The target is an Immunity 7 family protein from an unclassified Streptomyces, possibly a single domain of it.

Target sequence: MYEFHGWFGISEDPYEDDAQSLRSGVEELRARIGTVQWSSSCKVVLDVFNGLPVVTAAGQTNHKGYEAEQLDELVAYIARRFPGSWGLLHDRSDEGDLPNADNAFRVRVMRRGGESRSASIPSSRRAIR

Starting antibody Fv, numbered sequentially along each chain: VH: DVQLQESGPGLVKPSQSLSLTCTVTGYSLTRKSFGNWIRQFPGNKLEWMGYIRSGGSTRYNPSLKSRISITRDTSKNQFFLQLNSVTTEDTATYYCAIEVGPNGYWGQGTLVTVSA VL: DIVLTQSPTIMSVSPGEKVTLTCSASSSVSKWLLYWYQQKPGSSPKVWIYSASTLTSGVPARFSGSGSGTSYSLTISSMEAEDAASYFCLQISSYPDTFGGGTKLELK

Structure prediction before any mutation:
């Protein structure tokens, strides 16, 4: 089982966005997300909230595979092309292939300047039921 | 019509500094962009040297980090390369390029020869 | 550093033949941040394909790009004389940005 949830506020510059450039970049990003064949159990979309473009991501798949790869590619793309962006992505695999794999969420943090980092948070998903 | 033009000395002596200017027309460097320097060695190998972003922050190839500086003058719509302590191995064609979305606009390149 | 390996270094093909150029990465790169450049003698490189598979405006439809992870390719469905050039892949997925060594594509 692989699951993920998170969001990124989209900005092209750590200091100030050019509105026309950002609109064009957001449409390109939306189109790229749309080219990915996301599982029906996943939702990865770009929406606008109170004028802020935001990528939201949530989903669950039987195995870590295609979606995890596409999320890695998406995070790398946002970090490089939208270096003013910020946000979080949490993911977890029960297959033991993430850092601290024993029921821990990996937390990937995007900071202004185009860098992303990983951390782990303990998970209790099994305890919900 | 975005155009870039490299300018600077074509001949530099070893141990001196190489200084190049990229003049940009048709696109303001105050707008979202990455101003890059790339060089192409004899034998056609390409090396990314570094960039300066529209906000003024820089990132350099680690192989050059102690020797390279990239700066800009937005009032002249120019950005600059300085490479210190050159050797004959720095002989190359130097390109400036700006990255705007998916598009890369490159200058014509300028050959810099490092020779005693 | 991610090393991009392009082979062969030189490829000679007849007009009308299908051409496939390869780019192998030493570790995984995002396909969104994988580029192909075309360079003709005496000219600067030009972005030919971006995001691994999207053709730059004005690039003939006989060109295509594909791949993911560590393996990428550029294909020409039918070689034409104007396609003779050097082709370079570039990754900007992982710092520092790196180019492949290039493949010189020759007619004949």
């Amino acid at each position: 089982m692989y699951e993920f949830h998170g969001w990124f506020g989209i900005s092209e510059d750590p200091y100030e966005d050019d509105a026309q450039s950002l609109r064009s970049g957001v449409e390109e990003l939306r189109a790229r997300i749309g080219t990915v064949q996301w599982s029906s159990s996943c939702k990865v979309v770009l929406d606008v909230f109170n004028g802020l473009p935001v990528v939201t991501a949530a989903g669950q798949t039987n195995h870590k595979g295609y979606e995890a790869e596409q999320l890695d590619e998406l995070v790398a793309y946002i970090a490089r092309r939208f270096p003013g962006s910020w946000g979080l992505l949490h993911d977890r695999s029960d297959e033991g292939d993430l850092p601290n794999a024993d029921n821990a969420f990996r937390v990937r943090v995007m900071r202004r300047g185009g860098e992303s980092r990983s951390a782990s948070i303990p998970s209790s998903r099994r305890a919900i039921r | 019509d975005v155009q870039l033009q490299e300018s600077g000395p074509g001949l530099v002596k070893p141990s001196q500094s190489l200084s190049l200017t990229c003049t940009v027309t048709g696109y303001s460097l105050t707008r979202k962009s990455f101003g890059n320097w790339i060089r192409q060695f004899p034998g056609n190998k390409l090396e990314w040297m570094g960039y300066i972003r529209s906000g003024g922050s820089t990132r350099y190839n680690p192989s050059l980090k102690s020797r390279i500086s990239i700066t800009r003058d937005t009032s002249k719509n120019q950005f600059f390369l300085q490479l210190n302590s050159v050797t004959t191995e720095d002989t190359a064609t130097y390109y400036c390029a700006i990255e705007v979305g998916p598009n890369g606009y490159w200058g014509q390149g300028t050959l810099v020869t490092v020779s005693a | 550093d991610i090393v991009l390996t392009q082979s062969p270094t030189i490829m000679s093909v007849s007009p009308g033949e299908k051409v496939t150029l390869t780019c192998s990465a030493s570790s995984s790169v995002s396909k969104w941040l994988l580029y192909w450049y075309q360079q003709k003698p005496g000219s600067s490189p030009k972005v030919w394909i971006y995001s691994a598979s999207t053709l730059t405006s004005g690039v003939p439809a006989r060109f295509s790009g594909s791949g993911s992870g560590t393996s990428y390719s550029l294909t020409i469905s039918s070689m034409e004389a104007e396609d003779a050039a050097s082709y370079f892949c570039l990754q900007i997925s992982s710092y520092p940005d790196t180019f492949g060594g290039g493949t010189k594509l020759e007619l004949k």

All structures and mutation effects here come from computational prediction, not from measurement.

The first variant is heavy-chain Phe34Trp + light-chain Trp32Gln + light-chain Tyr35Asp. Phe34 grazes target Arg80, Trp32 lies against target Arg32, Val36 and Tyr77, and Tyr35 hydrogen-bonds to target Arg81. Due to these mutations, the predicted interaction is severely undermined, and the parent sequence stays. No reliable binding geometry emerges. Losing two aromatic contacts in CDR-L1 is a plausible cause.

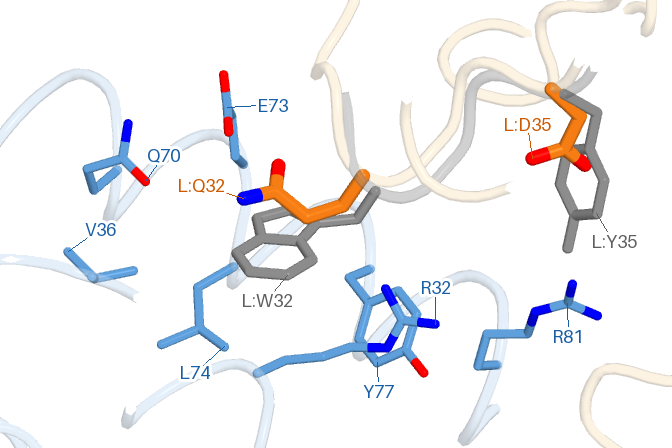
Light-chain Trp32Gln + Tyr35Asp laid onto the parent pose near target Arg32, Val36, Tyr77 and Arg81, with old side chains gray, new ones orange and target residues blue. These views use one predicted model apiece and draw its polar contacts as dashes; a bond that most other predictions lack is treated as absent in the text.

Light-chain Lys31Arg + Ile92Leu alters a lysine resting against target Glu73 and an isoleucine that touches target Arg80 and hydrogen-bonds to it through the backbone. Benchmarked against the parent sequence, the variant ranks higher for predicted binding and replaces it. Arg31 forms a salt bridge with Glu73 and a hydrogen bond to target Gln70, probably because its guanidinium can serve several acceptors at once. Leu92 still touches Arg80 but loses the hydrogen bond, while heavy-chain Arg59 gains a salt bridge to target Glu115.

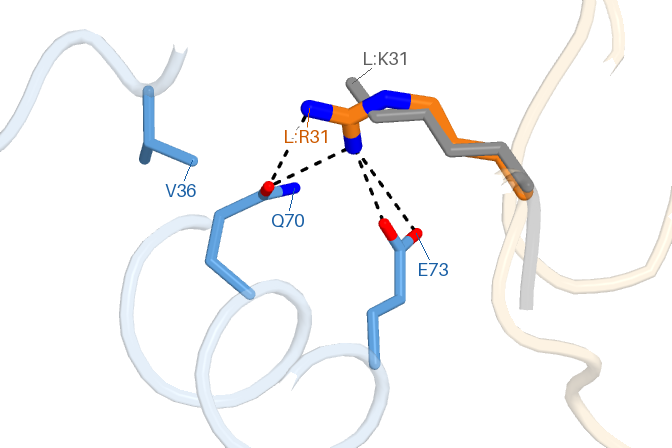
Light-chain Lys31Arg beside target Val36, Gln70 and Glu73.

Heavy-chain Arg59Asn + light-chain Arg31Lys changes the arginines paired with target Glu115 and Glu73, respectively. The variant's modelled grip is far looser than before, so it is dropped. Its placement is uncertain. Asparagine cannot form a salt bridge, and lysine makes only a simple contact in the starting design, so both sites may suffer.

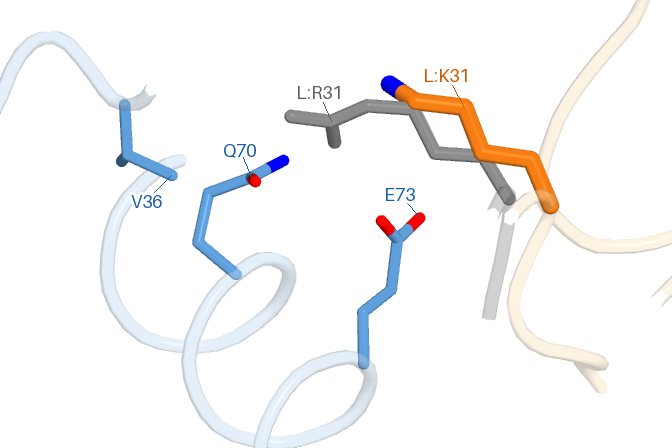
Light-chain Arg31Lys with target Val36, Gln70 and Glu73.

In light-chain Ser30Ala + Leu33Ile + Leu92Val, the original serine hydrogen-bonds to the backbone of target Glu73, Leu33 sits against target Ala76, Tyr77 and Arg80, and Leu92 touches Arg80. These mutations sharply undermine the predicted interaction and are not kept. The complex has no dependable pose. Alanine lacks the hydroxyl, and the β-branched replacements may fit the target helix less well than leucine.

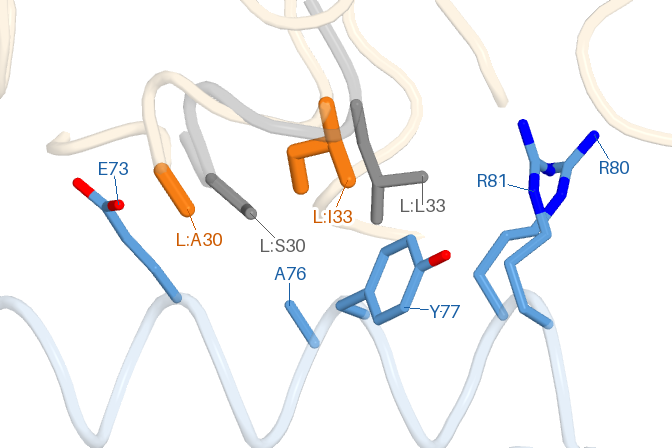
Light-chain Leu33Ile + Ser30Ala overlaid on the parent pose near target Glu73, Ala76, Tyr77 and Arg80.

Light-chain Ser51Lys + Tyr95Met replaces a CDR-L2 serine hydrogen-bonded to target Arg32 and a CDR-L3 tyrosine that touches and hydrogen-bonds to target Arg80. Against the parent sequence, it ranks far lower for predicted binding and is discarded. Its contacts are unresolved, but lysine would bring positive charge toward Arg32, and methionine lacks the tyrosine hydroxyl.

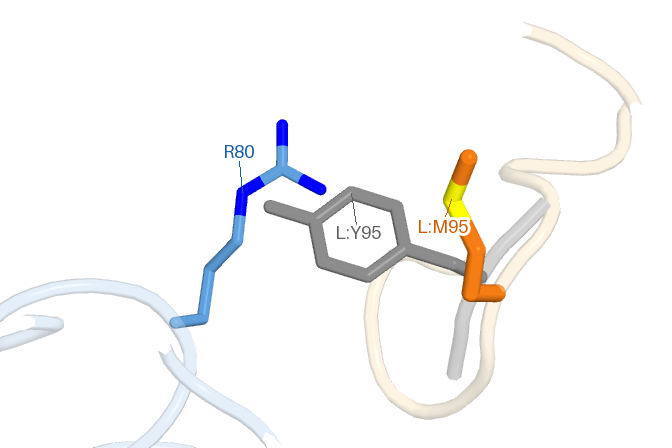
Light-chain Tyr95Met on the parent pose beside target Arg80.

Light-chain Trp32Phe + Ser93Trp involves the tryptophan covering target Arg32, Val36, Leu74 and Tyr77, and a serine that brushes target Ala76. The computed grip is much looser, and the parent sequence stands. The antibody finds no clear position. Phenylalanine may cover too little of the patch, or the new tryptophan may crowd the helix.

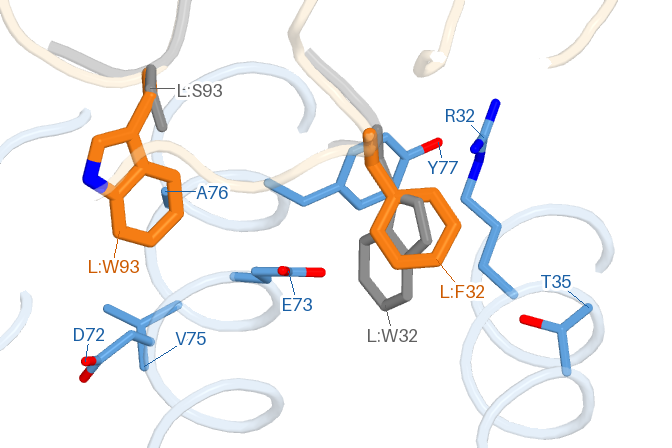
Light-chain Trp32Phe + Ser93Trp on the parent pose near target Arg32, Glu73, Ala76 and Tyr77.

Light-chain Ser30Glu + Ser51Tyr exchanges the serines that hydrogen-bond to the target's Glu73 backbone and Arg32. Due to this pair, the modelled interaction is greatly weakened, and neither mutation is retained. With no trustworthy pose, the likely explanations are repulsion between Glu30 and Glu73 or too little room for tyrosine.

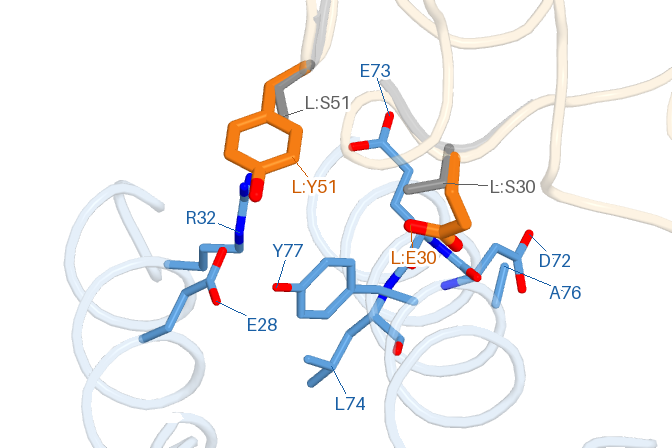
Light-chain Ser30Glu + Ser51Tyr on the parent pose near target Arg32 and Glu73.

Light-chain Arg31His + Leu33Trp + Ser51Gln alters the contacts with target Gln70 and Glu73, with the Ala76, Tyr77 and Arg80 surface, and with Arg32, respectively. The variant ranks far below the parent sequence for predicted binding and is set aside. Its geometry is unsettled. Histidine is short and mostly neutral, a poor substitute in a salt bridge, and the other replacements add bulk that may not fit.

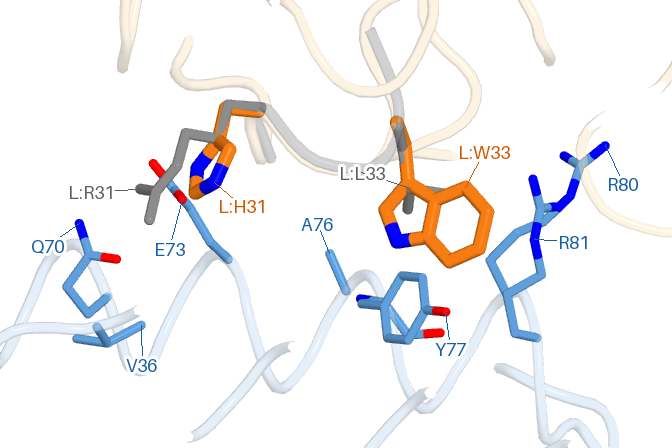
Light-chain Leu33Trp + Arg31His on the parent pose near target Gln70, Glu73, Ala76, Tyr77 and Arg80.

Heavy-chain Phe34Tyr + Ser54Lys changes the phenylalanine grazing target Arg80 and a CDR-H2 serine with no steady contact. The predicted grip is far tighter than before, and this becomes the parent sequence. Tyr34 rests against Arg80 and hydrogen-bonds to its backbone, while Lys54 forms a salt bridge with target Asp13 in a loop. Both seem to reach previously unused polar partners, though their contributions cannot be separated.

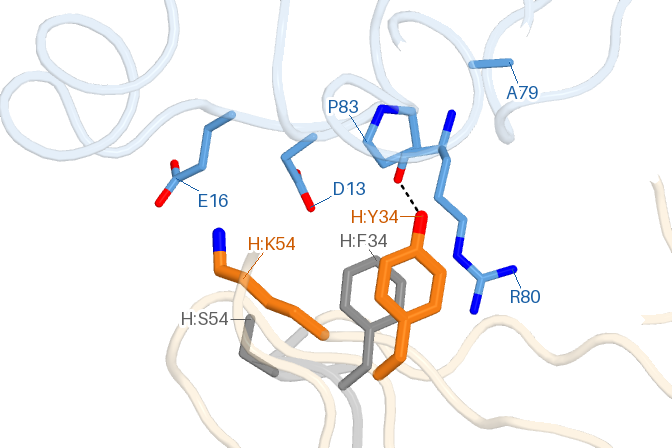
Heavy-chain Phe34Tyr + Ser54Lys with target Asp13 and Arg80.

In heavy-chain Arg31Lys + Tyr34Arg + Pro102Glu, Arg31 starts with no steady contact, Tyr34 holds the target Arg80 backbone, and Pro102 in CDR-H3 skims target Arg81. Due to these mutations, the predicted interaction is reinforced, and all three carry forward. Lys31 remains unengaged. Arg34 preserves the contact and backbone hydrogen bond, although it sits near the like charges of Arg80 and Arg81. Glu102 forms salt bridges with target Arg32 and Arg81, which plausibly outweigh both that repulsion and its own proximity to target Glu28.

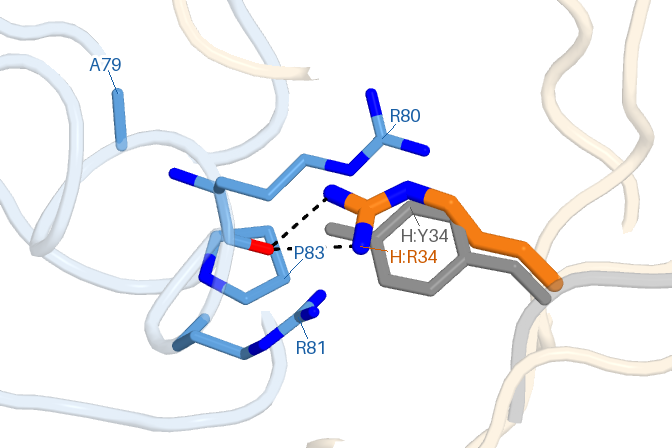
Heavy-chain Tyr34Arg near target Ala79, Arg80, Arg81 and Pro83.

Heavy-chain Arg34Phe + Lys54Ser restores the starting residues at the positions bonded to the target's Arg80 backbone and Asp13. Benchmarked against the parent sequence, it ranks far lower for predicted binding and is not adopted. Phe34 again only grazes Arg80, and Ser54 has no steady partner. This supports the value of the hydrogen bond and salt bridge as a pair.

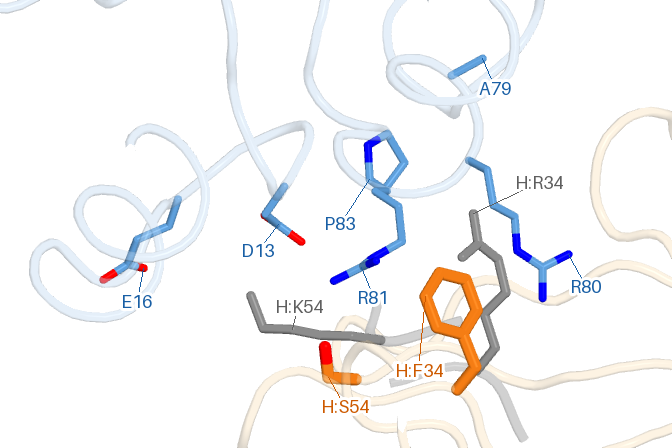
Heavy-chain Arg34Phe + Lys54Ser with target Asp13, Arg80 and Arg81.

Light-chain Arg31Ser + Leu92Phe + Asp97Ala replaces the arginine bonded to target Gln70 and Glu73, the leucine against target Arg80, and the aspartate salt-bridged to Arg80. The modelled grip is far looser, leaving the parent sequence in place. No convincing pose remains. Removing both charge pairs is a likely cause, and phenylalanine may also crowd Arg80.

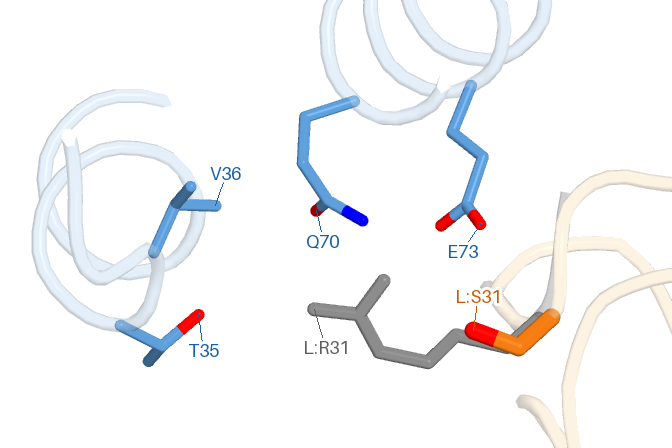
Light-chain Arg31Ser on the parent pose near target Gln70 and Glu73.

Heavy-chain Arg53His + light-chain Ser30Lys changes an arginine that lies against target Pro83 and hydrogen-bonds to the target Gly113 backbone, along with the serine at target Glu73. These mutations strongly undermine the predicted interaction and are dropped. The arrangement is uncertain. Histidine may fall short of Gly113, and lysine may be too long to replace the serine's close backbone bond.

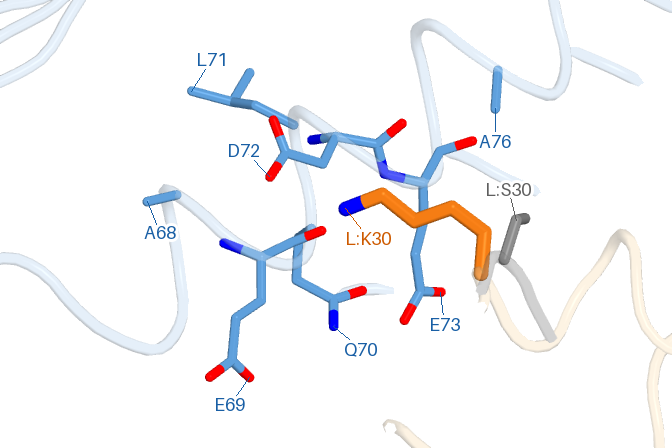
Light-chain Ser30Lys on the parent pose near target Glu69, Asp72 and Glu73.

Light-chain Ser30Lys + Tyr95Ile combines the same change at target Glu73 with replacement of a tyrosine that now only brushes target Glu115. It ranks far below the parent sequence for predicted binding and is discarded. Again no pose is dependable. The slight contact of Tyr95 points suspicion toward Lys30, despite its favorable charge, although the tyrosine could support its own loop.

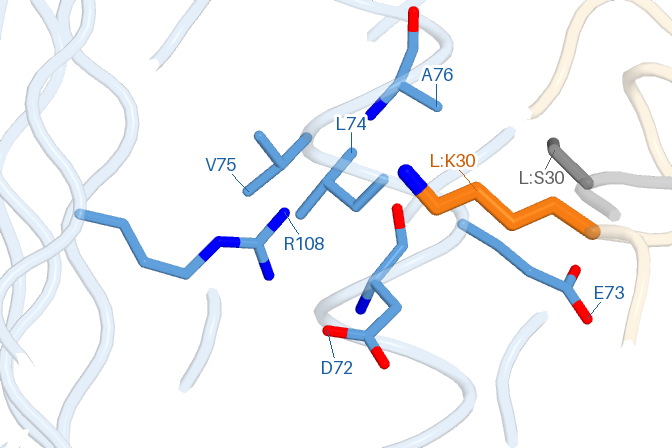
Light-chain Ser30Lys on the parent pose near target Asp72, Glu73 and Ala76.

Light-chain Ser30Asn + Ser51Ile alters the hydrogen bonds to the target's Glu73 backbone and Arg32. The computed grip is much looser than before, so the parent sequence is unchanged. The antibody cannot be placed reliably. Isoleucine has no side-chain hydrogen-bonding group, and asparagine may not reproduce serine's geometry.

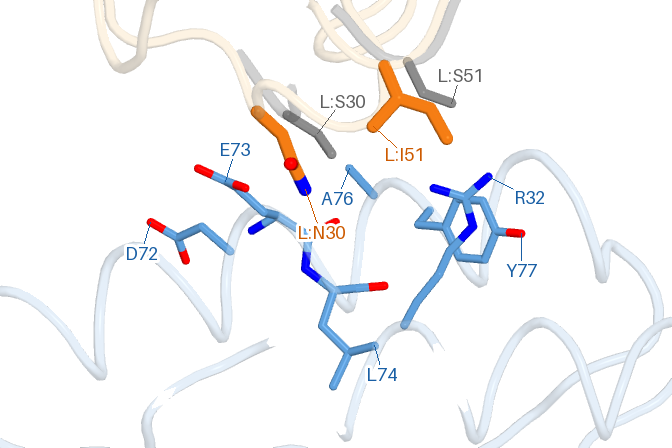
Light-chain Ser30Asn + Ser51Ile on the parent pose near target Arg32 and Glu73.

Heavy-chain Glu99Arg + Gly101Ala changes a CDR-H3 glutamate salt-bridged to target Arg80 and Arg81, and a glycine whose backbone hydrogen-bonds to Arg81. Due to this pair, the predicted interaction is severely undermined, and the variant is not kept. Arg99 faces the like charge of Arg80, Ala101 has no steady contact, and heavy-chain Glu102 loses its salt bridges to target Arg32 and Arg81. Charge reversal, perhaps with reduced backbone freedom, seems to disturb the wider loop.

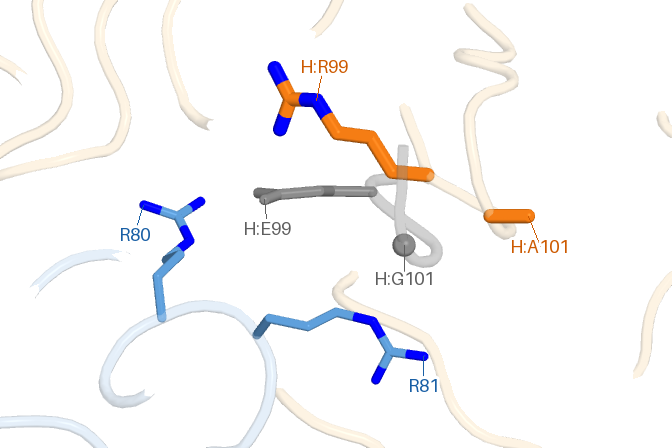
Heavy-chain Glu99Arg + Gly101Ala with target Arg80 and Arg81.

The best design carries heavy-chain Arg31Lys + Phe34Arg + Ser54Lys + Pro102Glu and light-chain Lys31Arg + Ile92Leu. It ranks far above the start for predicted binding, with a confidently modelled interface.

Final sequence: VH: DVQLQESGPGLVKPSQSLSLTCTVTGYSLTKKSRGNWIRQFPGNKLEWMGYIRKGGSTRYNPSLKSRISITRDTSKNQFFLQLNSVTTEDTATYYCAIEVGENGYWGQGTLVTVSA VL: DIVLTQSPTIMSVSPGEKVTLTCSASSSVSRWLLYWYQQKPGSSPKVWIYSASTLTSGVPARFSGSGSGTSYSLTISSMEAEDAASYFCLQLSSYPDTFGGGTKLELK

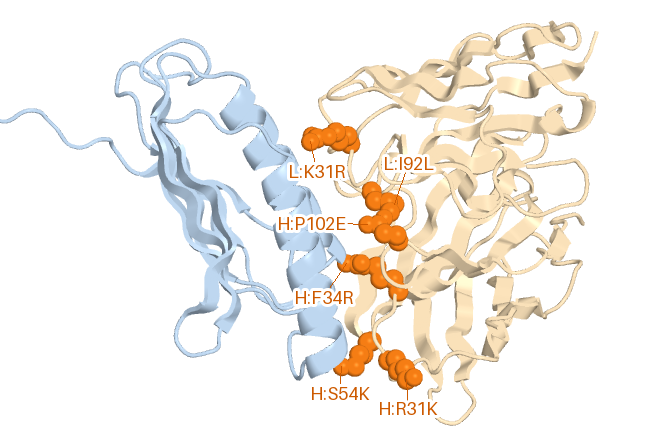
The final complex, with the target pale blue, the antibody pale orange and side chains that differ from the start as orange spheres.

The predictions favor acidic side chains around the target's helical Arg32, Arg80 and Arg81, supplied by heavy-chain Glu99 and Glu102 and light-chain Asp97. Heavy-chain Gly101 and light-chain Tyr35 add hydrogen bonds to Arg81. Heavy-chain position 34 does best with a long donor, tyrosine or arginine, that reaches the Arg80 backbone.

Around this basic center, they favor positive residues: light-chain Arg31 for target Glu73, and heavy-chain Lys32, Lys54 and Arg59 for target Glu12, Asp13 and Glu115. Heavy-chain Arg53 reaches the target Gly113 backbone. Light-chain Trp32, Leu33 and Leu92 provide nonpolar cover around target Val36, Tyr77 and Arg80, while the small hydroxyl side chains of light-chain Ser30 and Ser51 suit the target's Glu73 backbone and Arg32.

The predictions disfavor removing or reversing the charge pairs, shrinking light-chain Trp32, reshaping light-chain Leu33, and replacing either serine. Every variant combines mutations, so these preferences for individual positions remain inferences.